Designing a minibinder against a DinB family protein

The target is a DinB family protein from an Alphaproteobacteria bacterium.

Target sequence: MGAFEPRLVRLCHALDHLNQLHDDLIRVPPDASGWQPPAGFDEGARALAAWLDITKHPEAAPKAAVFKAIGDASNQLADERTTGRDKILQDVALQRTPAETARGGLELLGWADRTFYHAWRLAESLRIASGNQPAAS

Starting binder: SRLRRRLRRRFLRSLRRARRDLARLVRLGRSGKRLAAPTVRIIDLLLRIVTRAEAAVVQARAELAAATGDRSIIYGDDGESWEYYLRR

Every structure and binding effect described here is a computational prediction, not a measurement.

1. How would binding shift with L22F/L64V? Binder Leu22 grazes target His22, and binder Leu64 rests on target Phe4. Prediction: it would probably not shift. The new phenylalanine reaches target Leu18, His22 and Leu25, and the valine meets Phe4 and Leu8. Binder Val50 loses target Leu18, among other losses, so the gains may be offset. The starting design remains the baseline.

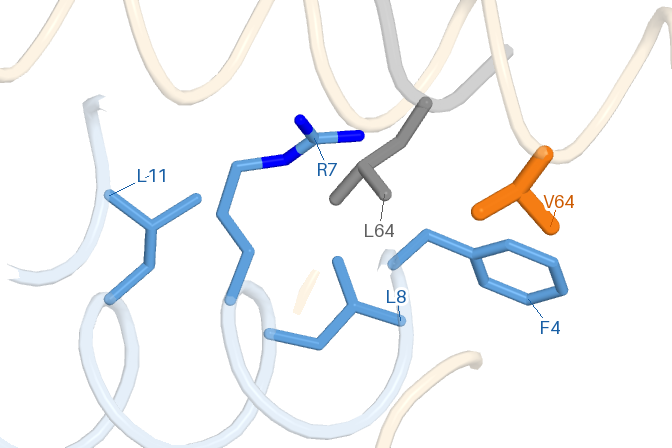
L64V beside target Phe4, Arg7, Leu8 and Leu11, with the old side chain gray, the new one orange and target residues blue. Dashes in these pictures mark polar contacts in a single prediction; a bond that most other predictions lack is treated as absent in the text.

2. Binder Leu46 lies against target Leu25, Leu48 and Thr115, while binder Gly76 has no lasting contact. Which binds more tightly, L46V/G76D or the baseline? Prediction: neither; they look equivalent. Valine touches target Leu21 and Leu25, and the aspartate finds no partner. A smaller hydrophobic side chain seems sufficient at binder position 46.

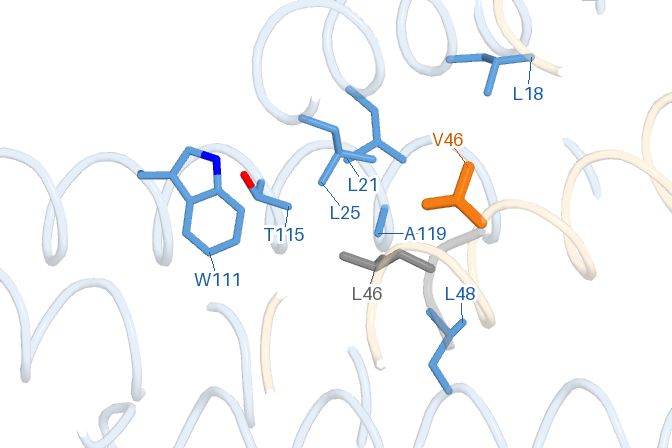
L46V among target Leu21, Leu25, Leu48 and Thr115.

3. Is L45I/L47M a stronger binder, a weaker one or no change? Binder Leu45 covers target Ala45, Leu48 and Ala49; binder Leu47 brushes target Leu25. Prediction: no change. Isoleucine retains target Leu48 and Ala49, and methionine makes no regular contact. Both swaps preserve nonpolar character, which probably explains the tolerance.

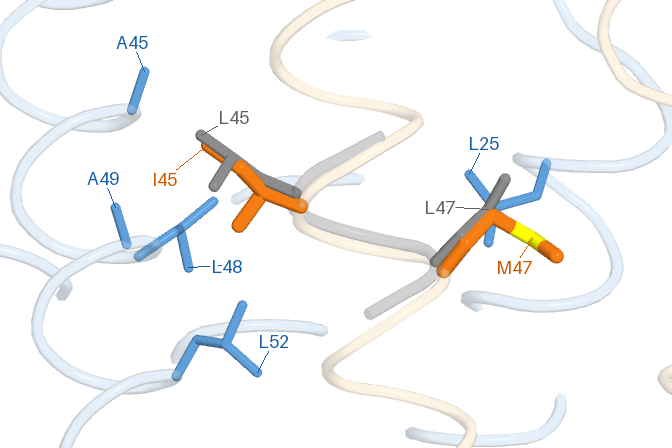
L45I/L47M near target Leu25, Ala45, Leu48 and Ala49.

4. Binder Ser1 skims target Glu5, and binder Ala53 sits against target Leu122. What would you expect S1R/A53K to do to binding? Prediction: probably weaken it, so the baseline stays. The variant cannot be placed reliably, leaving its contacts unknown. A long, charged lysine plausibly suits the leucine surface poorly, though the arginine could contribute.

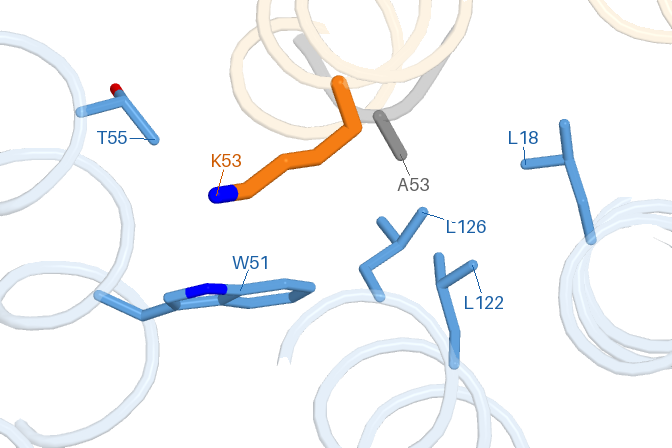
A53K near target Leu18, Trp51, Leu122 and Leu126.

5. What happens to binding with L45M/L46R? Together these binder leucines cover target Leu25, Ala45, Leu48, Ala49 and Thr115. Prediction: it would likely weaken, and the pair is dropped. No trustworthy binding arrangement emerges. Arginine is the likelier culprit, because burying a charge among nonpolar groups costs its contact with water, but neither swap is tested alone.

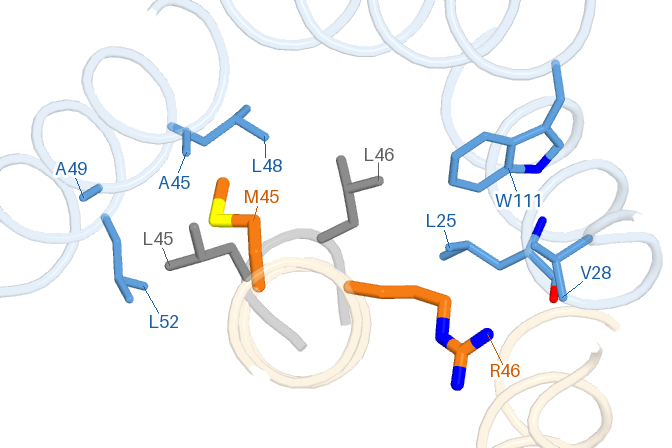
L45M/L46R laid onto the earlier design's pose, near target Leu25, Ala45, Leu48 and Ala49.

6. Which holds the target better, A18L/V50E or the baseline? Binder Ala18 lightly meets target Leu18, Asn19 and His22; binder Val50 nestles against target Leu18, Leu21 and His22. Prediction: the baseline does. The variant's position on the target is uncertain. Glutamate may be unwelcome beside the leucines, or the larger residue at binder position 18 may crowd the interface.

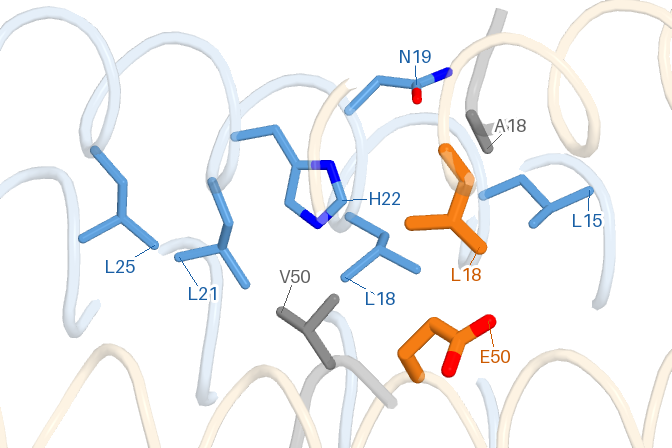
A18L/V50E around target Leu18, Asn19, Leu21 and His22.

7. Where does L46F/L64M belong: stronger, weaker or unchanged? Binder Leu46 contacts target Leu25, Leu48 and Thr115, and binder Leu64 contacts target Phe4. Prediction: unchanged. The new ring spans target Leu21, Leu25, Thr115 and Ala119, while methionine keeps Phe4. Given trial 2, binder position 46 appears to accept hydrophobic residues of quite different sizes without rewarding bulk.

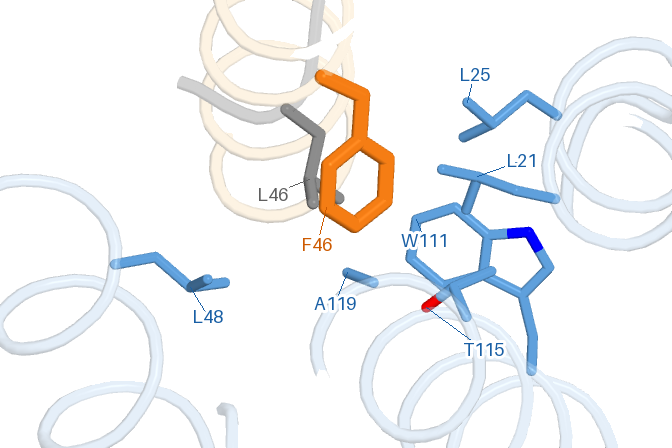
L46F among target Leu21, Leu25, Thr115 and Ala119.

8. What, if anything, should A53V/L64Y do? Binder Ala53 touches target Leu122, and binder Leu64 touches target Phe4. Prediction: probably nothing to binding strength. Valine meets target Leu15 and Leu126 instead, and tyrosine stays on Phe4. Binder Arg52 loses its hydrogen bond to target Thr55, perhaps cancelling any benefit. The starting design is still the baseline.

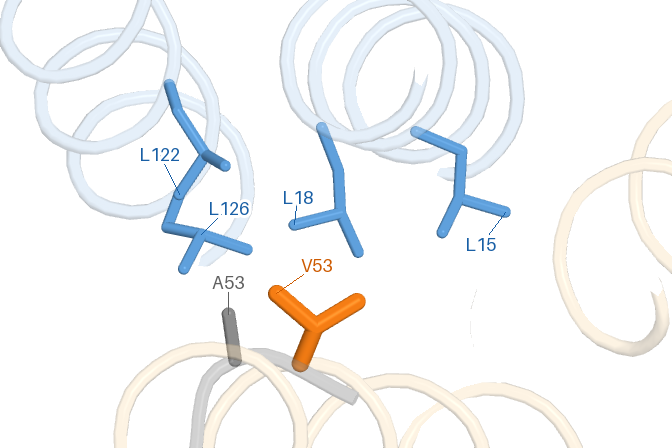
A53V beside target Leu15, Leu122 and Leu126.

9. How would binding respond to R8L/I49L? Binder Arg8 grazes target Leu8, and binder Ile49 leans on target Leu48, Trp51 and Leu52. Prediction: it would strengthen greatly, making this the new baseline. The binder shifts: its Leu49 settles against target Ala119, Leu122 and Ala123, its Leu8 brushes target Leu11, and its Phe11 gains target Ala14 and Leu18. Leucine's different branching may allow a better seating, and removing a charge beside target leucines may also help. The credit cannot be divided.

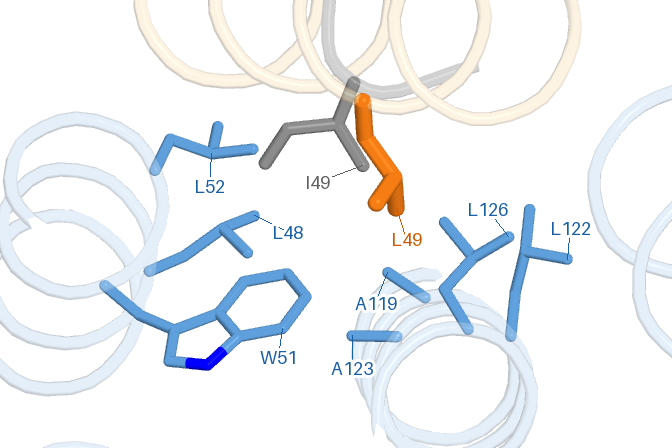
I49L among target Leu48, Trp51, Leu52, Ala119, Leu122 and Ala123.

10. Binder Ala18 now rests on target His22, and binder Glu63 skims target Gln133. Does A18S/E63H or the baseline bind more tightly? Prediction: the baseline, by a wide margin. Serine only grazes target Leu18 and His22, while histidine hydrogen-bonds to target Arg7. Binder Asp21 also loses target Ile26. A polar hydroxyl may suit this spot poorly, but these modest contact changes do not explain so large a drop.

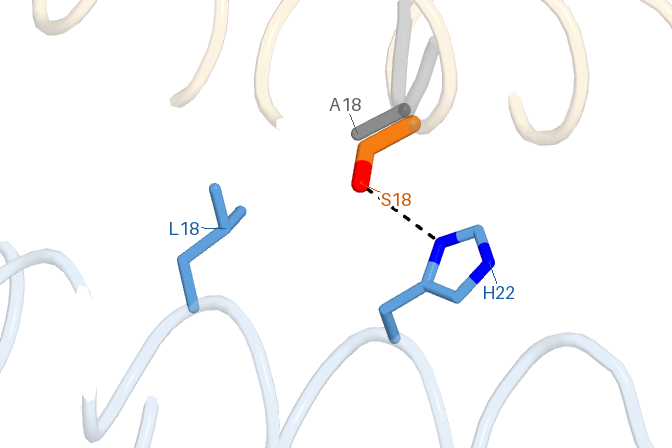
A18S beside target Leu18 and His22.

11. Would you sort R17Q/R48M as stronger, weaker or no change? Binder Arg17 lies along target His22; binder Arg48 touches target Leu52 and forms a salt bridge with Asp53. Prediction: a weaker binder, so it is set aside. Methionine keeps target Leu52 but cannot pair with the aspartate, and glutamine scarcely reaches His22. Either loss could account for the result.

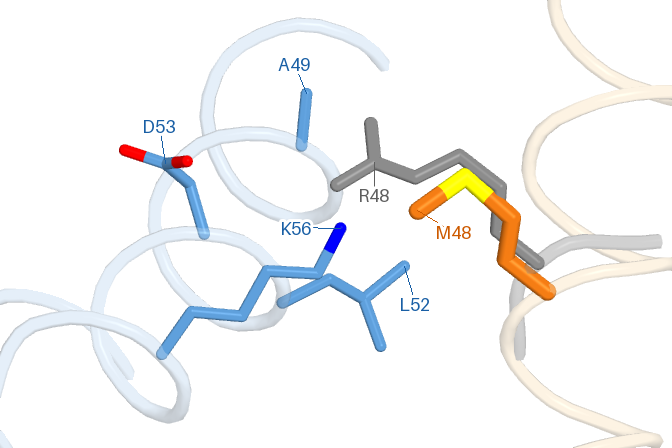
R48M near target Ala49, Leu52, Asp53 and Lys56.

12. What would you expect from L15Q/L45E? Binder Leu15 contacts target Leu18, and binder Leu45 covers target Ala45, Leu48 and Ala49. Prediction: probably weaker binding, leaving the baseline in place. The binder moves, with glutamine against target Leu15 and glutamate keeping the alanines but losing Leu48. Both swaps put polar groups on nonpolar surface, a cost that a new salt bridge from binder Arg10 to target Asp16 apparently cannot repay.

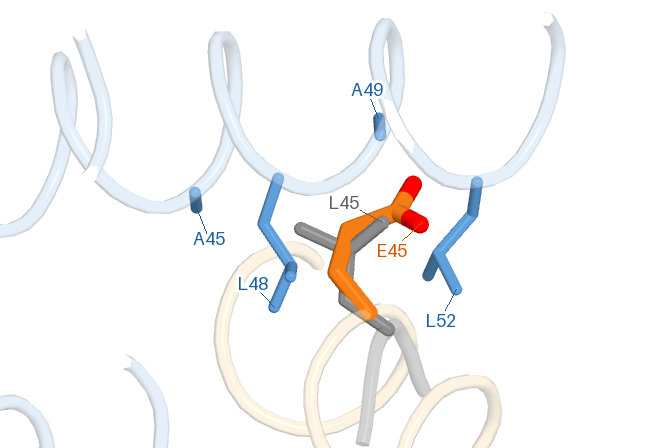
L45E near target Ala45, Leu48, Ala49 and Leu52.

13. Binder Leu7 touches target Cys12, and binder Ala67 has no lasting partner. How would L7F/A67R shift binding? Prediction: it would probably strengthen, and both swaps join the baseline. Phenylalanine spreads across target Leu11, Cys12 and Leu15. Arginine reaches target Phe4, as binder Glu63 now does too. Both larger side chains cover additional nonpolar surface, so either may supply the gain.

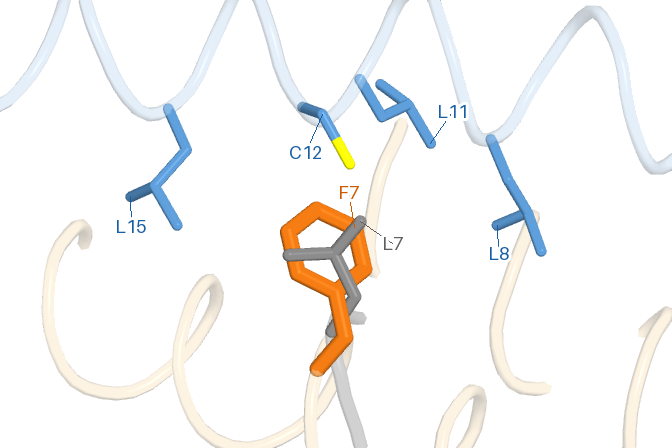
L7F against target Leu8, Leu11, Cys12 and Leu15.

14. Which is tighter, S14F/T39I or the baseline? Binder Ser14 lightly touches target Leu15, Leu18 and Asn19, and binder Thr39 meets target Trp111. Prediction: neither, so the baseline stays. Phenylalanine engages target Leu15, Leu18, Asn19 and His22; isoleucine adds Val28 and Trp35. However, binder Phe11 loses target Leu18, and binder Arg17 and Ala18 lose His22. The ring seems to take over its neighbours' contacts.

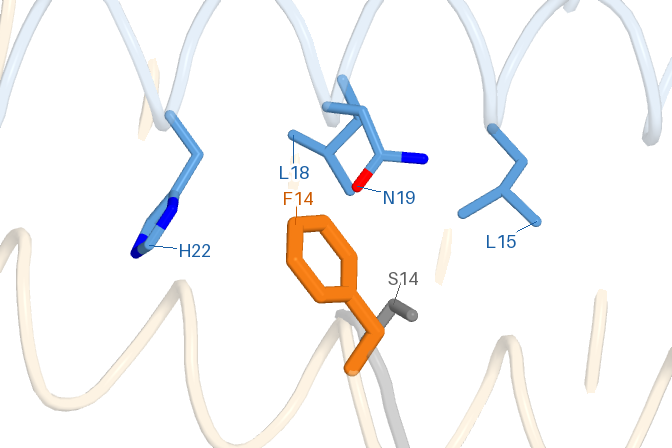
S14F beside target Leu15, Leu18, Asn19 and His22.

15. Is R4Q/L46V stronger, weaker or unchanged? Binder Arg4 forms a salt bridge with target Glu5 and touches Leu8; binder Leu46 now contacts target Leu21 and Leu25. Prediction: a stronger binder, which becomes the baseline. Glutamine keeps target Leu8 without the salt bridge, and valine keeps both leucines. Binder Pro38 gains target Phe41, and binder Leu49 gains target Leu48, suggesting a closer fit nearby. L46V brought no predicted gain in trial 2, but its partner swap and baseline differed, so R4Q cannot simply take the credit.

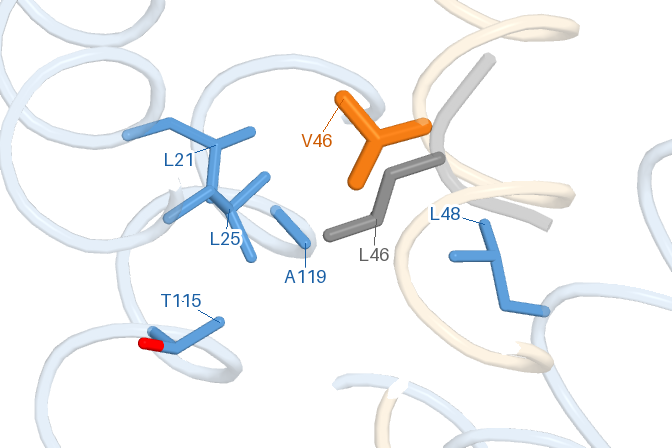
L46V among target Leu21, Leu25, Leu48, Thr115 and Ala119.

16. Binder Ala36 touches target Ser33 and Trp35, and binder Ile42 lies against target Phe41 and Phe116. What might A36S/I42F do to binding? Prediction: probably nothing, and neither swap is kept. Phenylalanine adds target Leu25, Thr115 and Ala119, but serine loses Trp35. Binder Pro38 and Leu45 also lose target Phe41 and Leu48, respectively, so the changes may balance.

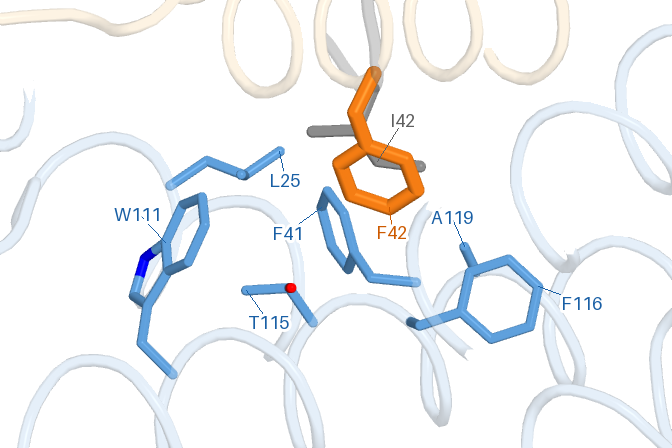
I42F among target Leu25, Phe41, Thr115, Phe116 and Ala119.

17. How would binding change with S14F/A18V? Binder Ser14 grazes target Leu15, Leu18 and Asn19, and binder Ala18 rests on target His22. Prediction: it would probably not change. Phenylalanine again covers all these target residues, and valine touches Leu18 and His22. As in trial 14, binder Phe11 loses target Leu18 and binder Arg17 loses His22, suggesting another even trade.

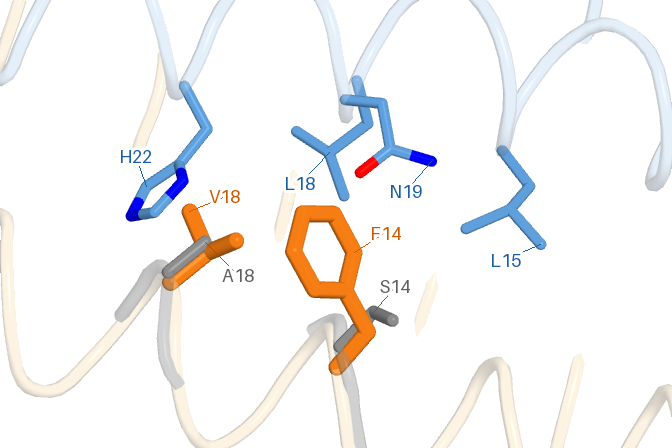
S14F/A18V beside target Leu15, Leu18, Asn19 and His22.

The best design comes from trial 15. It carries R4Q/L7F/R8L/L46V/I49L/A67R and is predicted to bind far better than the starting design.

Final binder: SRLQRRFLRRFLRSLRRARRDLARLVRLGRSGKRLAAPTVRIIDLVLRLVTRAEAAVVQARAELAARTGDRSIIYGDDGESWEYYLRR

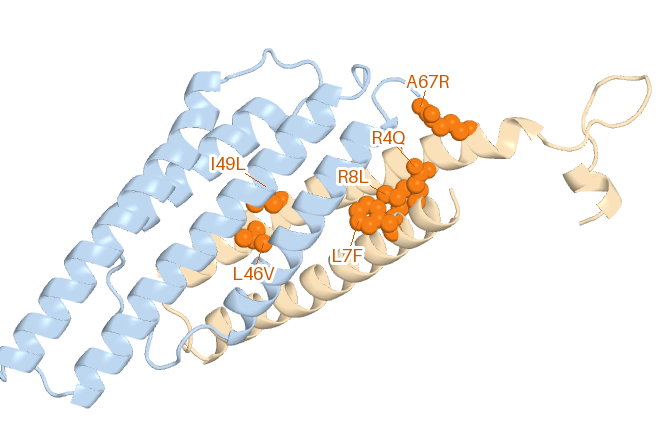
The final complex, with the target pale blue, the binder pale orange and side chains that differ from the start as orange spheres.

The predictions favor a largely hydrophobic face across both binder helices. On the first, Phe7, Leu8, Phe11 and Leu15 cover the target stretch from Leu8 to Leu18. On the second, they favor leucine at 49 against target Ala119, Leu122 and Ala123, supported by nonpolar residues at binder positions 42, 45, 46, 50 and 53. Binder position 64, on target Phe4, tolerates valine, leucine, methionine or tyrosine, and Arg67 reaches the same ring.

Around that face, the predictions favor keeping binder Arg48 paired with target Asp53, and binder Arg17 and Ala18 against target His22. Binder Glu63 pairs with target Arg7, while binder position 4 can do without its salt bridge.

They argue against charges at binder positions 45, 46, 50 and 53, and against polar residues at 15 and 18, although each warning comes from paired swaps. Extra bulk at 14, 42 or 46 brings no predicted gain: new contacts appear to help only when they do not cost existing ones.